# Fitting a nanobody to a bacterial metal-binding protein

A glutamate in a target loop touches four residues of the starting nanobody. The target is a metal-binding protein from a Rhodobacterales bacterium, and the site also includes a valine-rich patch and a strand bearing an aspartate.

Target sequence: MNRRKFIFSTILTSFFFGFKTHSKELIPIHVYKDPNCGCCKKWINILNKKGFKATSEDMYSSELVQFKIKNKIPVNMVSCHTARVHEYIIEGHVPPEDIISLIDKKINAVGLAVPEMPYGSPGMGPEEKREAYDVFLVKKDGTTKVFNSYDAKG

Starting nanobody: QVQLQESGGGLVQAGGSLRLSCAASGTDFPFINMGWYRQAPGKQREWVAGINILNLTSYADFVKGRFTISRDNAKNTVFLQMNSLKPEDTAVYYCNRFRESPTGSKTPWGKGTQVTVSS

Structure prediction before any mutation:
Amino acid sequence: MNRRKFIFSTILTSFFFGFKTHSKELIPIHVYKDPNCGCCKKWINILNKKGFKATSEDMYSSELVQFKIKNKIPVNMVSCHTARVHEYIIEGHVPPEDIISLIDKKINAVGLAVPEMPYGSPGMGPEEKREAYDVFLVKKDGTTKVFNSYDAKG
Amino acid sequence: QVQLQESGGGLVQAGGSLRLSCAASGTDFPFINMGWYRQAPGKQREWVAGINILNLTSYADFVKGRFTISRDNAKNTVFLQMNSLKPEDTAVYYCNRFRESPTGSKTPWGKGTQVTVSS
Repeated sequence: MNRRKFIFSTILTSFFFGFKTHSKELIPIHVYKDPNCGCCKKWINILNKKGFKATSEDMYSSELVQFKIKNKIPVNMVSCHTARVHEYIIEGHVPPEDIISLIDKKINAVGLAVPEMPYGSPGMGPEEKREAYDVFLVKKDGTTKVFNSYDAKG
Repeated sequence: QVQLQESGGGLVQAGGSLRLSCAASGTDFPFINMGWYRQAPGKQREWVAGINILNLTSYADFVKGRFTISRDNAKNTVFLQMNSLKPEDTAVYYCNRFRESPTGSKTPWGKGTQVTVSS
């Protein structure tokens, strides 16, 4: 009887299907900041709650300034910290949702910026009392345009 | 409320120098970018120079190394040193927050300071 068919070898293939479910993979982001930047640390904590795996390193004033120049951040877009995520530069207190939107849309740009430190932006005091601010797309040619807008809250 | 007070303007002959000052109150001055702007009669206000919270500076092309912006955060003051002045520099000079943000909070303009450059 030539019926030595081992039907039992197909059971193992079912296990591969379960590993590649939805986004277990955190988005790596690396933050360059002054060691004494408290709002930078608060922004990092928000990122870690929003699907990022944040790391940081300290840069003192002149080194951080040179890093921002090297990465083509316009003078009027500068904030207290700079981050790198994929091929993008993120300047300042950018909402995590906007970073995710940039990555998902694969926009060809330098990155995103929130200039200065607007009150109530992520890591800058309570969101429910925020001042109005914009998130800017920083283009490769050094110009900017509005990427998203946040009205004041009171 | 944010208030801005410009000073240091005046009448000067071509090739001369002036130093403008802008005192700010009612703001977290060290945390905002500052700029100088000017408006000649019958023209729109135009950006001249900017300085950010990390003391990086930028200048309009027509400045061409003649002007220097600086800030003193302890005094909540921004300065514009103007050298090699030309008659074309005649304008009212204003300071304001240096950002182009359609949604961002507006800072009221001060009265400005008149600069007049004679030939």

Every structure and change in binding described here is a prediction, not a measurement. Numbering is sequential along each chain and follows no antibody scheme. All replacements are in the binder, and each variant is built on and compared with the incumbent, the best design so far.

## The acidic residues and their surroundings

Problem: What does R99S do in CDR3?

Solution: Predicted affinity hardly moves, and the starting design stays. Binder Arg99 forms salt bridges with target Glu116 and Glu131, whereas serine makes no lasting contact. Those bridges appear dispensable, perhaps because binder Arg97 pairs with the same glutamates.

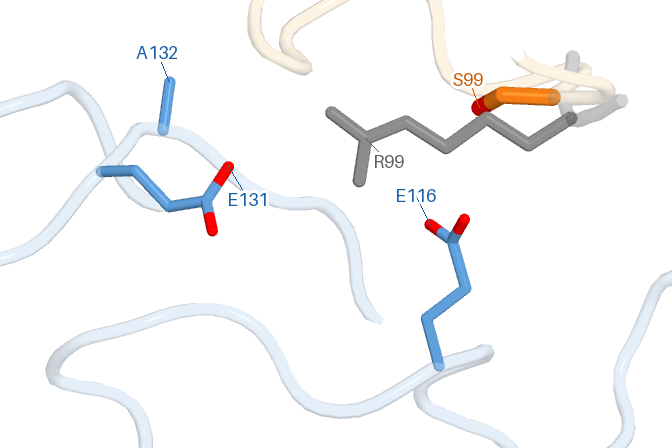
R99S with the old side chain in gray, the new one in orange, and target Glu116, Glu131 and Ala132 in blue. Here and below, any dashes link polar atoms that lie close in one sampled model; the discussion ignores those that don't recur across predictions.

Problem: How does N52D fare in CDR2?

Solution: It scores far below the incumbent. Aspartate still rests on target Val75 and Val78 but loses asparagine's hydrogen bond to the Val75 backbone. A charge is probably costly against these nonpolar residues.

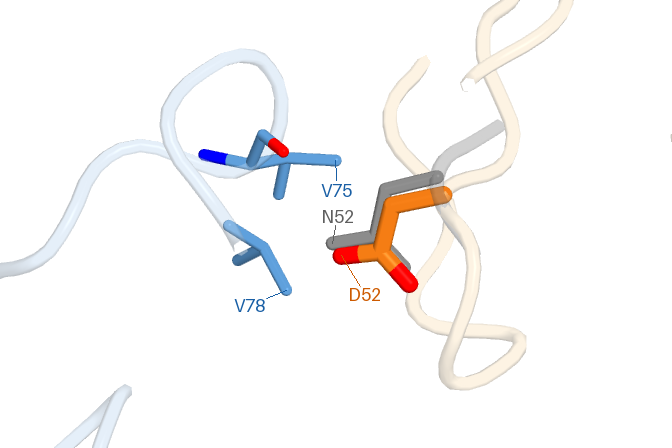
N52D beside target Val75 and Val78.

Problem: What follows from F31I+I32S+I53S, across CDR1 and CDR2?

Solution: The variant is predicted to bind far worse. The original side chains touch target Met117, Glu116 and Ser79, respectively. The variant cannot be placed reliably on the target, so contacts cannot assign the blame.

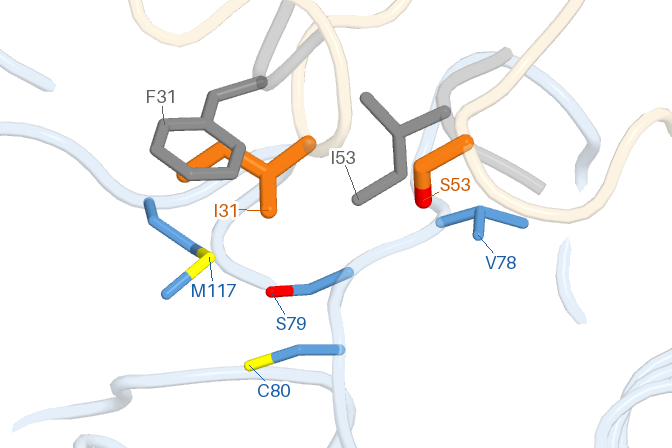
I53S and F31I with target Val78, Ser79, Cys80 and Met117.

Problem: Does S101K in CDR3 help or hurt?

Solution: Predicted affinity decreases. Serine's hydrogen bond to target Asp134 gives way to lysine lying against Phe136. The nanobody shifts, and its Asn52 and Pro102 lose contacts, suggesting that the longer side chain fits poorly.

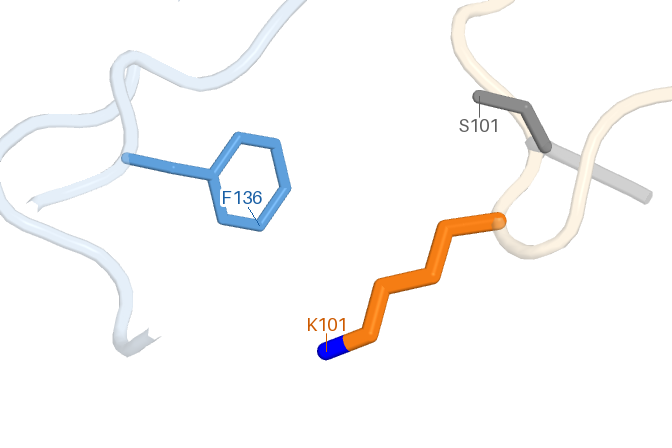
S101K near target Phe136, with the old binder overlaid on the new pose.

Problem: What does I32R do in CDR1?

Solution: It comes out ahead in the prediction and becomes the incumbent. Isoleucine merely touches target Glu116, while arginine adds salt bridges to Glu116 and Glu131. Binder Asn33 and Ser105 also gain hydrogen bonds. A polar side chain probably suits this acidic spot better than a hydrocarbon.

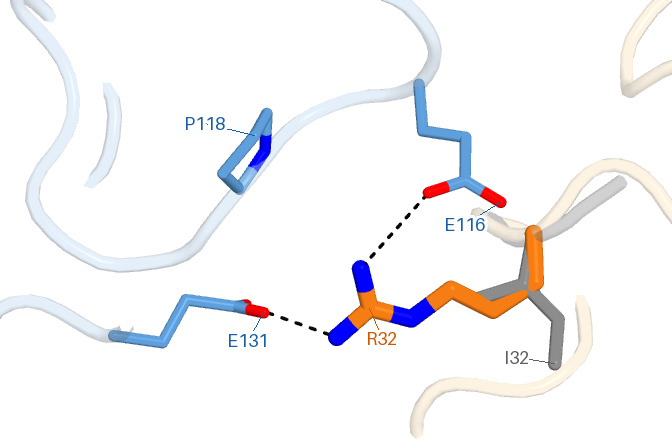
I32R with target Glu116, Pro118 and Glu131.

## The valine patch and the target's Met117

Problem: How does N52F fare in CDR2?

Solution: Predicted affinity increases, and Phe52 is carried forward with Arg32. The ring gives up the backbone hydrogen bond and lies on target Val75 and Asn76, while binder Ile53 and Leu56 reach Val78. Better packing may outweigh the lost polar contacts, including Arg32's bridge to target Glu116.

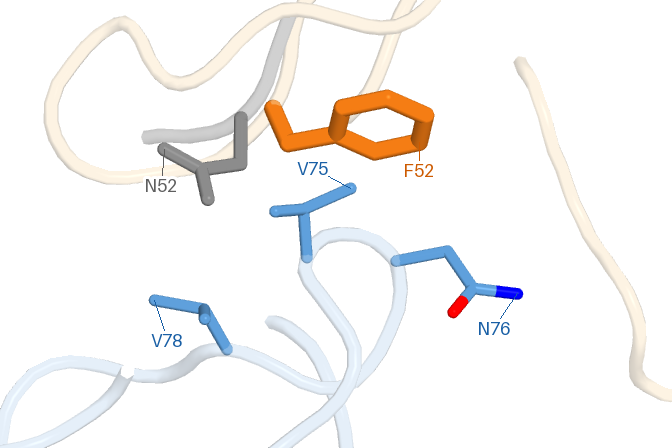
N52F with target Val75, Asn76 and Val78.

Problem: What about F52I+S101D+P102S, spanning CDR2 and CDR3?

Solution: The variant scores far below the incumbent. Ile52 trades target Asn76 for Val78, and Ser102 leaves target Val146 to hydrogen-bond with Asp134. Binder Asp101 puts a negative charge beside that same aspartate, where serine offered a hydrogen bond. Repulsion is plausible, though no replacement is isolated.

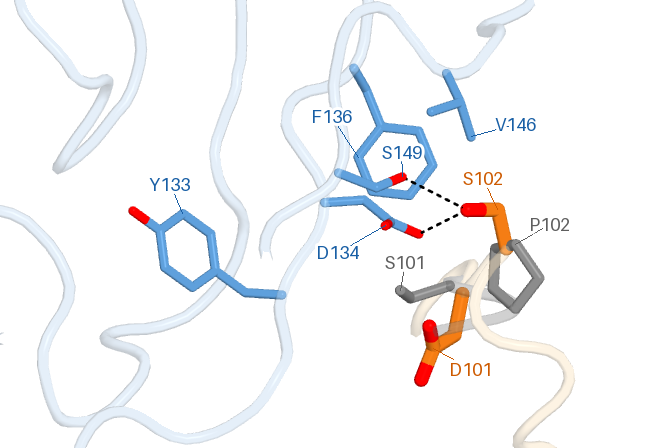
S101D and P102S with target Asp134, Phe136 and Val146.

Problem: What does F31I do alone in CDR1?

Solution: It is predicted to bind worse. Phenylalanine rests against target Met117, but isoleucine finds no stable partner here. Losing that contact, along with some CDR3 packing, probably explains the decline.

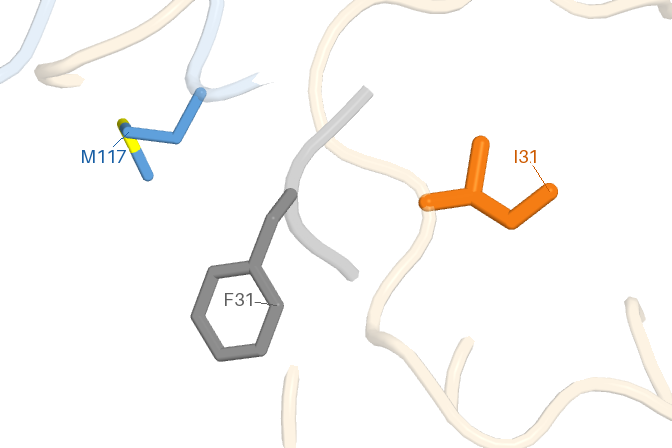
F31I beside target Met117.

Problem: How does F52L compare in CDR2?

Solution: Predicted affinity decreases sharply. Leucine touches target Val75 and Val78 rather than Val75 and Asn76, and binder Ile53 and Leu56 lose the contacts gained with phenylalanine. Being hydrophobic is apparently not enough here.

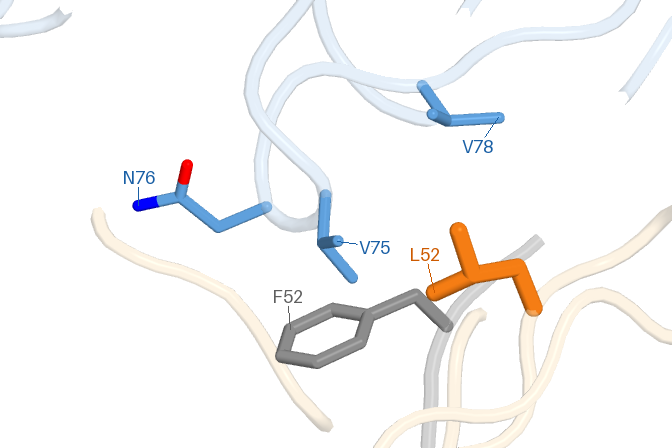
F52L with target Val75, Asn76 and Val78.

Problem: What follows from F52A+S58A+S105Y, in CDR2 and CDR3?

Solution: The variant scores above the incumbent, and all three replacements are kept. Ala52 sits on target Val75 and Val78, Ala58 meets Val75 more fully than serine did, and position 105 has no regular partner before or after. Binder Arg32 regains its bridge to target Glu116. Small side chains may let the surfaces settle together, but the credit belongs to the set.

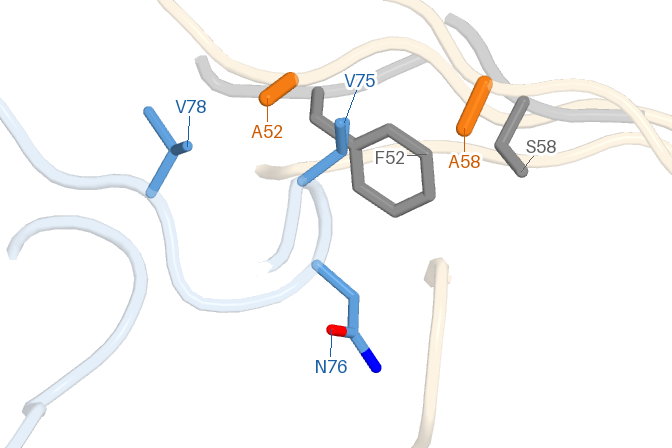
F52A and S58A with target Val75, Asn76 and Val78.

## The helix face and the flanking loops

Problem: How does L56M+F98L+E100T fare across CDR2 and CDR3?

Solution: It is roughly level in the prediction and is not kept. Met56 trades target Val75 for Ile69, and Leu98 retains Val75 and Asn76. Unlike the glutamate it replaces, Thr100 touches target Asn76, Met77, Pro115 and Phe136. Binder Thr103 lets go of target Ser149, possibly offsetting the additions.

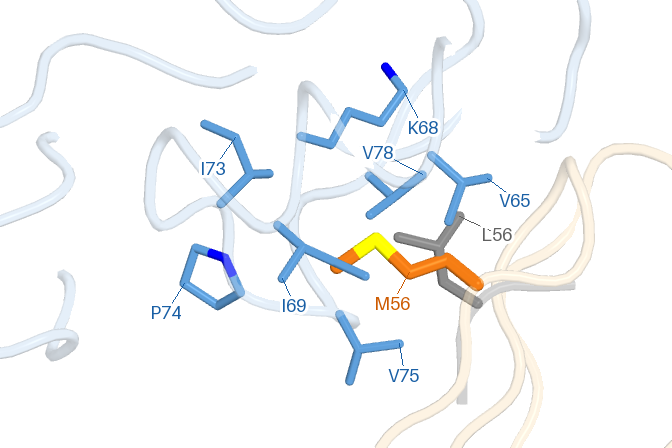
L56M with target Val65, Lys68, Ile69, Val75 and Val78.

Problem: What does F31Y+I53P+L56F do to the design?

Solution: It comes out far behind in the prediction. Tyr31 keeps target Met117 and Phe56 adds Ile69, but Pro53 abandons Val78, Ser79 and Cys80 for Met117. Proline may distort CDR2, although either ring could also contribute.

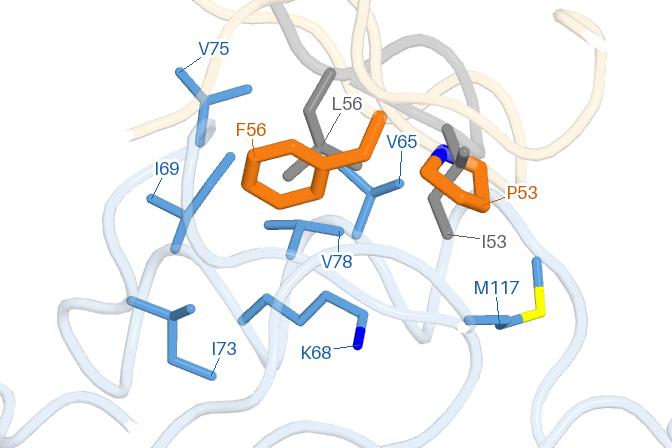
L56F and I53P with target Val65, Ile69, Val78 and Met117.

Problem: Does F98L alone matter in CDR3?

Solution: Predicted binding is about the same, so the incumbent stays. Leucine covers target Val75 and Asn76 as phenylalanine does, suggesting that the aromatic ring is optional.

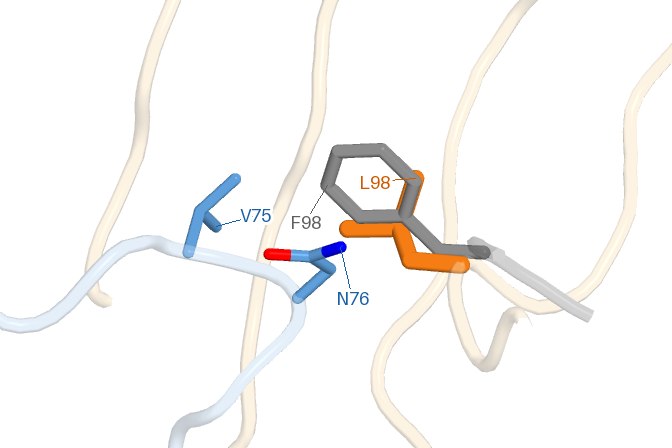
F98L beside target Val75 and Asn76.

Problem: What about F31I+F98L+E100T, in CDR1 and CDR3?

Solution: It scores alongside the incumbent without displacing it. Leu98 keeps its partners, and Thr100 gains target Asn76, Met77 and Phe136. This time Ile31 does reach target Met117, which may be why a replacement that was costly earlier is tolerated in this setting.

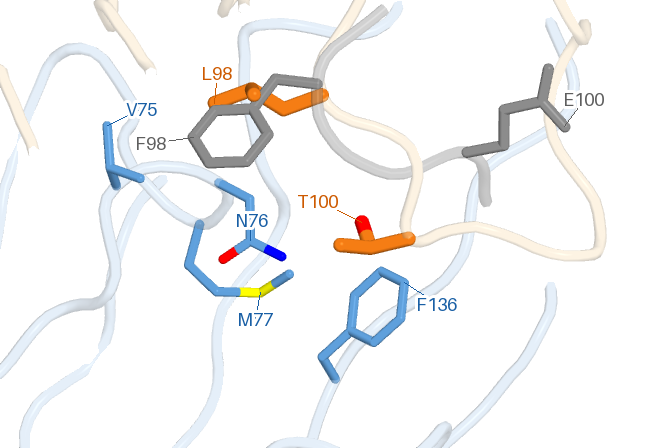
F98L and E100T with target Val75, Asn76, Met77 and Phe136.

Problem: How does R32N fare in CDR1?

Solution: Predicted affinity holds steady, and Arg32 stays. Asparagine only grazes target Glu116, and the bridges to Glu116 and Glu131 vanish. Arginine's earlier advantage may therefore owe more to polarity, or to removing isoleucine, than to charge pairing.

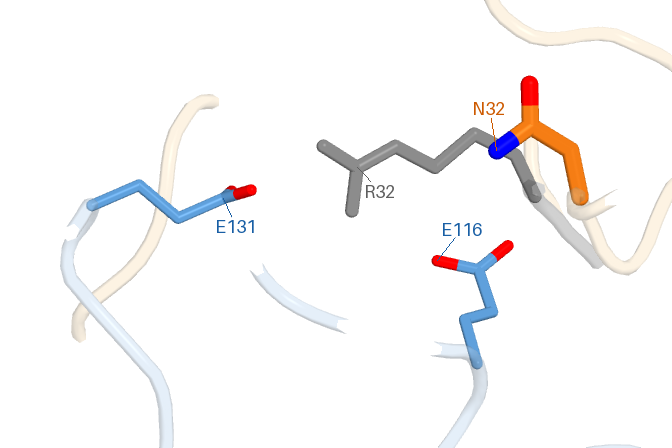
R32N with target Glu116 and Glu131.

Problem: What follows from L56W+T57G+S101R, in CDR2 and CDR3?

Solution: The variant is predicted to bind worse. Trp56 adds target Ile69, while Gly57 loses a faint contact with Val75. Arg101 forfeits the hydrogen bond to target Asp134, and binder Thr103 loses Ser149. This echoes S101K, though tryptophan's bulk or glycine's flexibility could matter too.

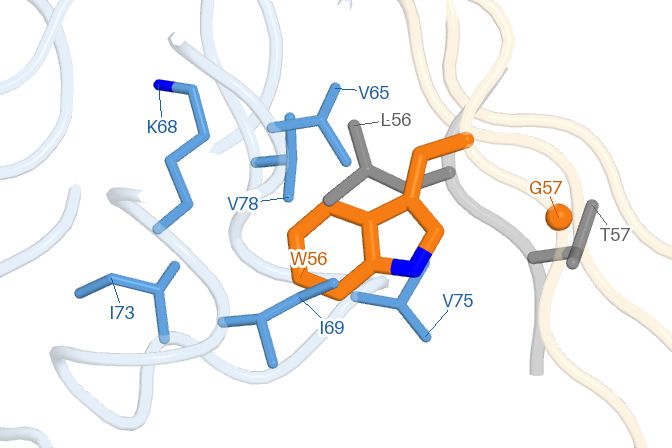
L56W and T57G with target Val65, Lys68, Ile69 and Val75.

Problem: What does L56M do alone in CDR2?

Solution: The prediction is essentially unchanged, and leucine stays. Methionine keeps target Val65, Lys68, Val75 and Val78 and adds Ile69. Either nonpolar chain seems to cover this surface adequately.

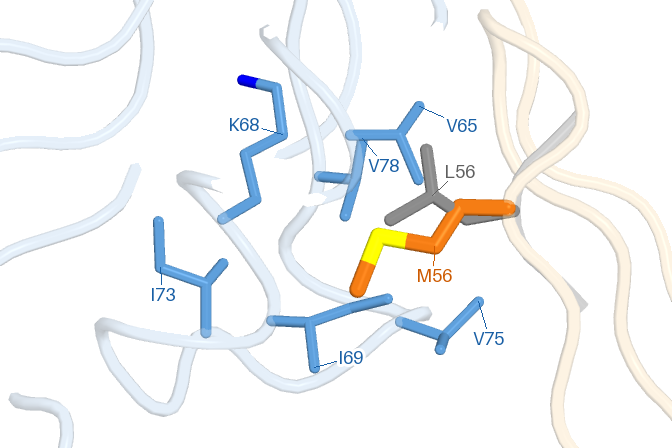
L56M beside target Val65, Lys68, Ile69, Val75 and Val78.

## The whole interface

The best design carries I32R+N52A+S58A+S105Y. It is predicted to bind far better than the start, and its interface is modelled with confidence.

Final nanobody: QVQLQESGGGLVQAGGSLRLSCAASGTDFPFRNMGWYRQAPGKQREWVAGIAILNLTAYADFVKGRFTISRDNAKNTVFLQMNSLKPEDTAVYYCNRFRESPTGYKTPWGKGTQVTVSS

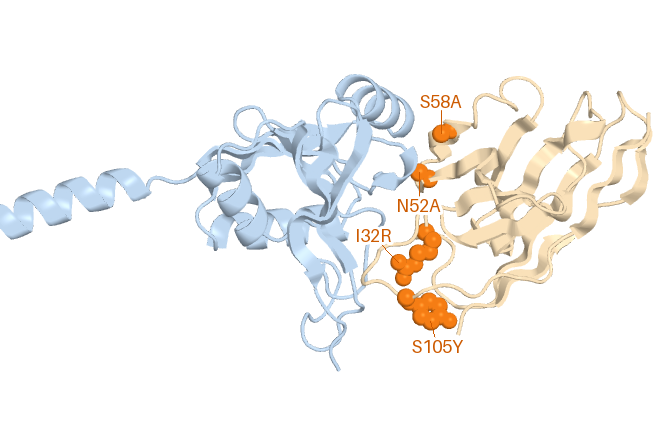
The final complex, with the target in pale blue, the binder in pale orange and the side chains that differ from the start as orange spheres.

Near target Glu116 and Glu131, the predictions favor a polar residue at binder position 32: arginine beats isoleucine, and asparagine later matches arginine. Binder Asn33 and Arg97 also engage Glu116, though neither is varied. Phenylalanine at 31 reaches target Met117 more dependably than isoleucine.

On the valine patch and helix, they favor alanines at binder positions 52 and 58, tested only together with Tyr105, alongside Ile53 and either leucine or methionine at 56. Position 52 follows no simple size rule, since phenylalanine also does well while leucine and aspartate do badly. Position 98 accepts phenylalanine or leucine.

Along the target's strands, they favor small hydrogen-bonding side chains, with binder Ser101 and Thr103 meeting Asp134. Every variant with a charge at 101 falls behind, as do both combinations that replace Ile53, so the predictions argue against those changes.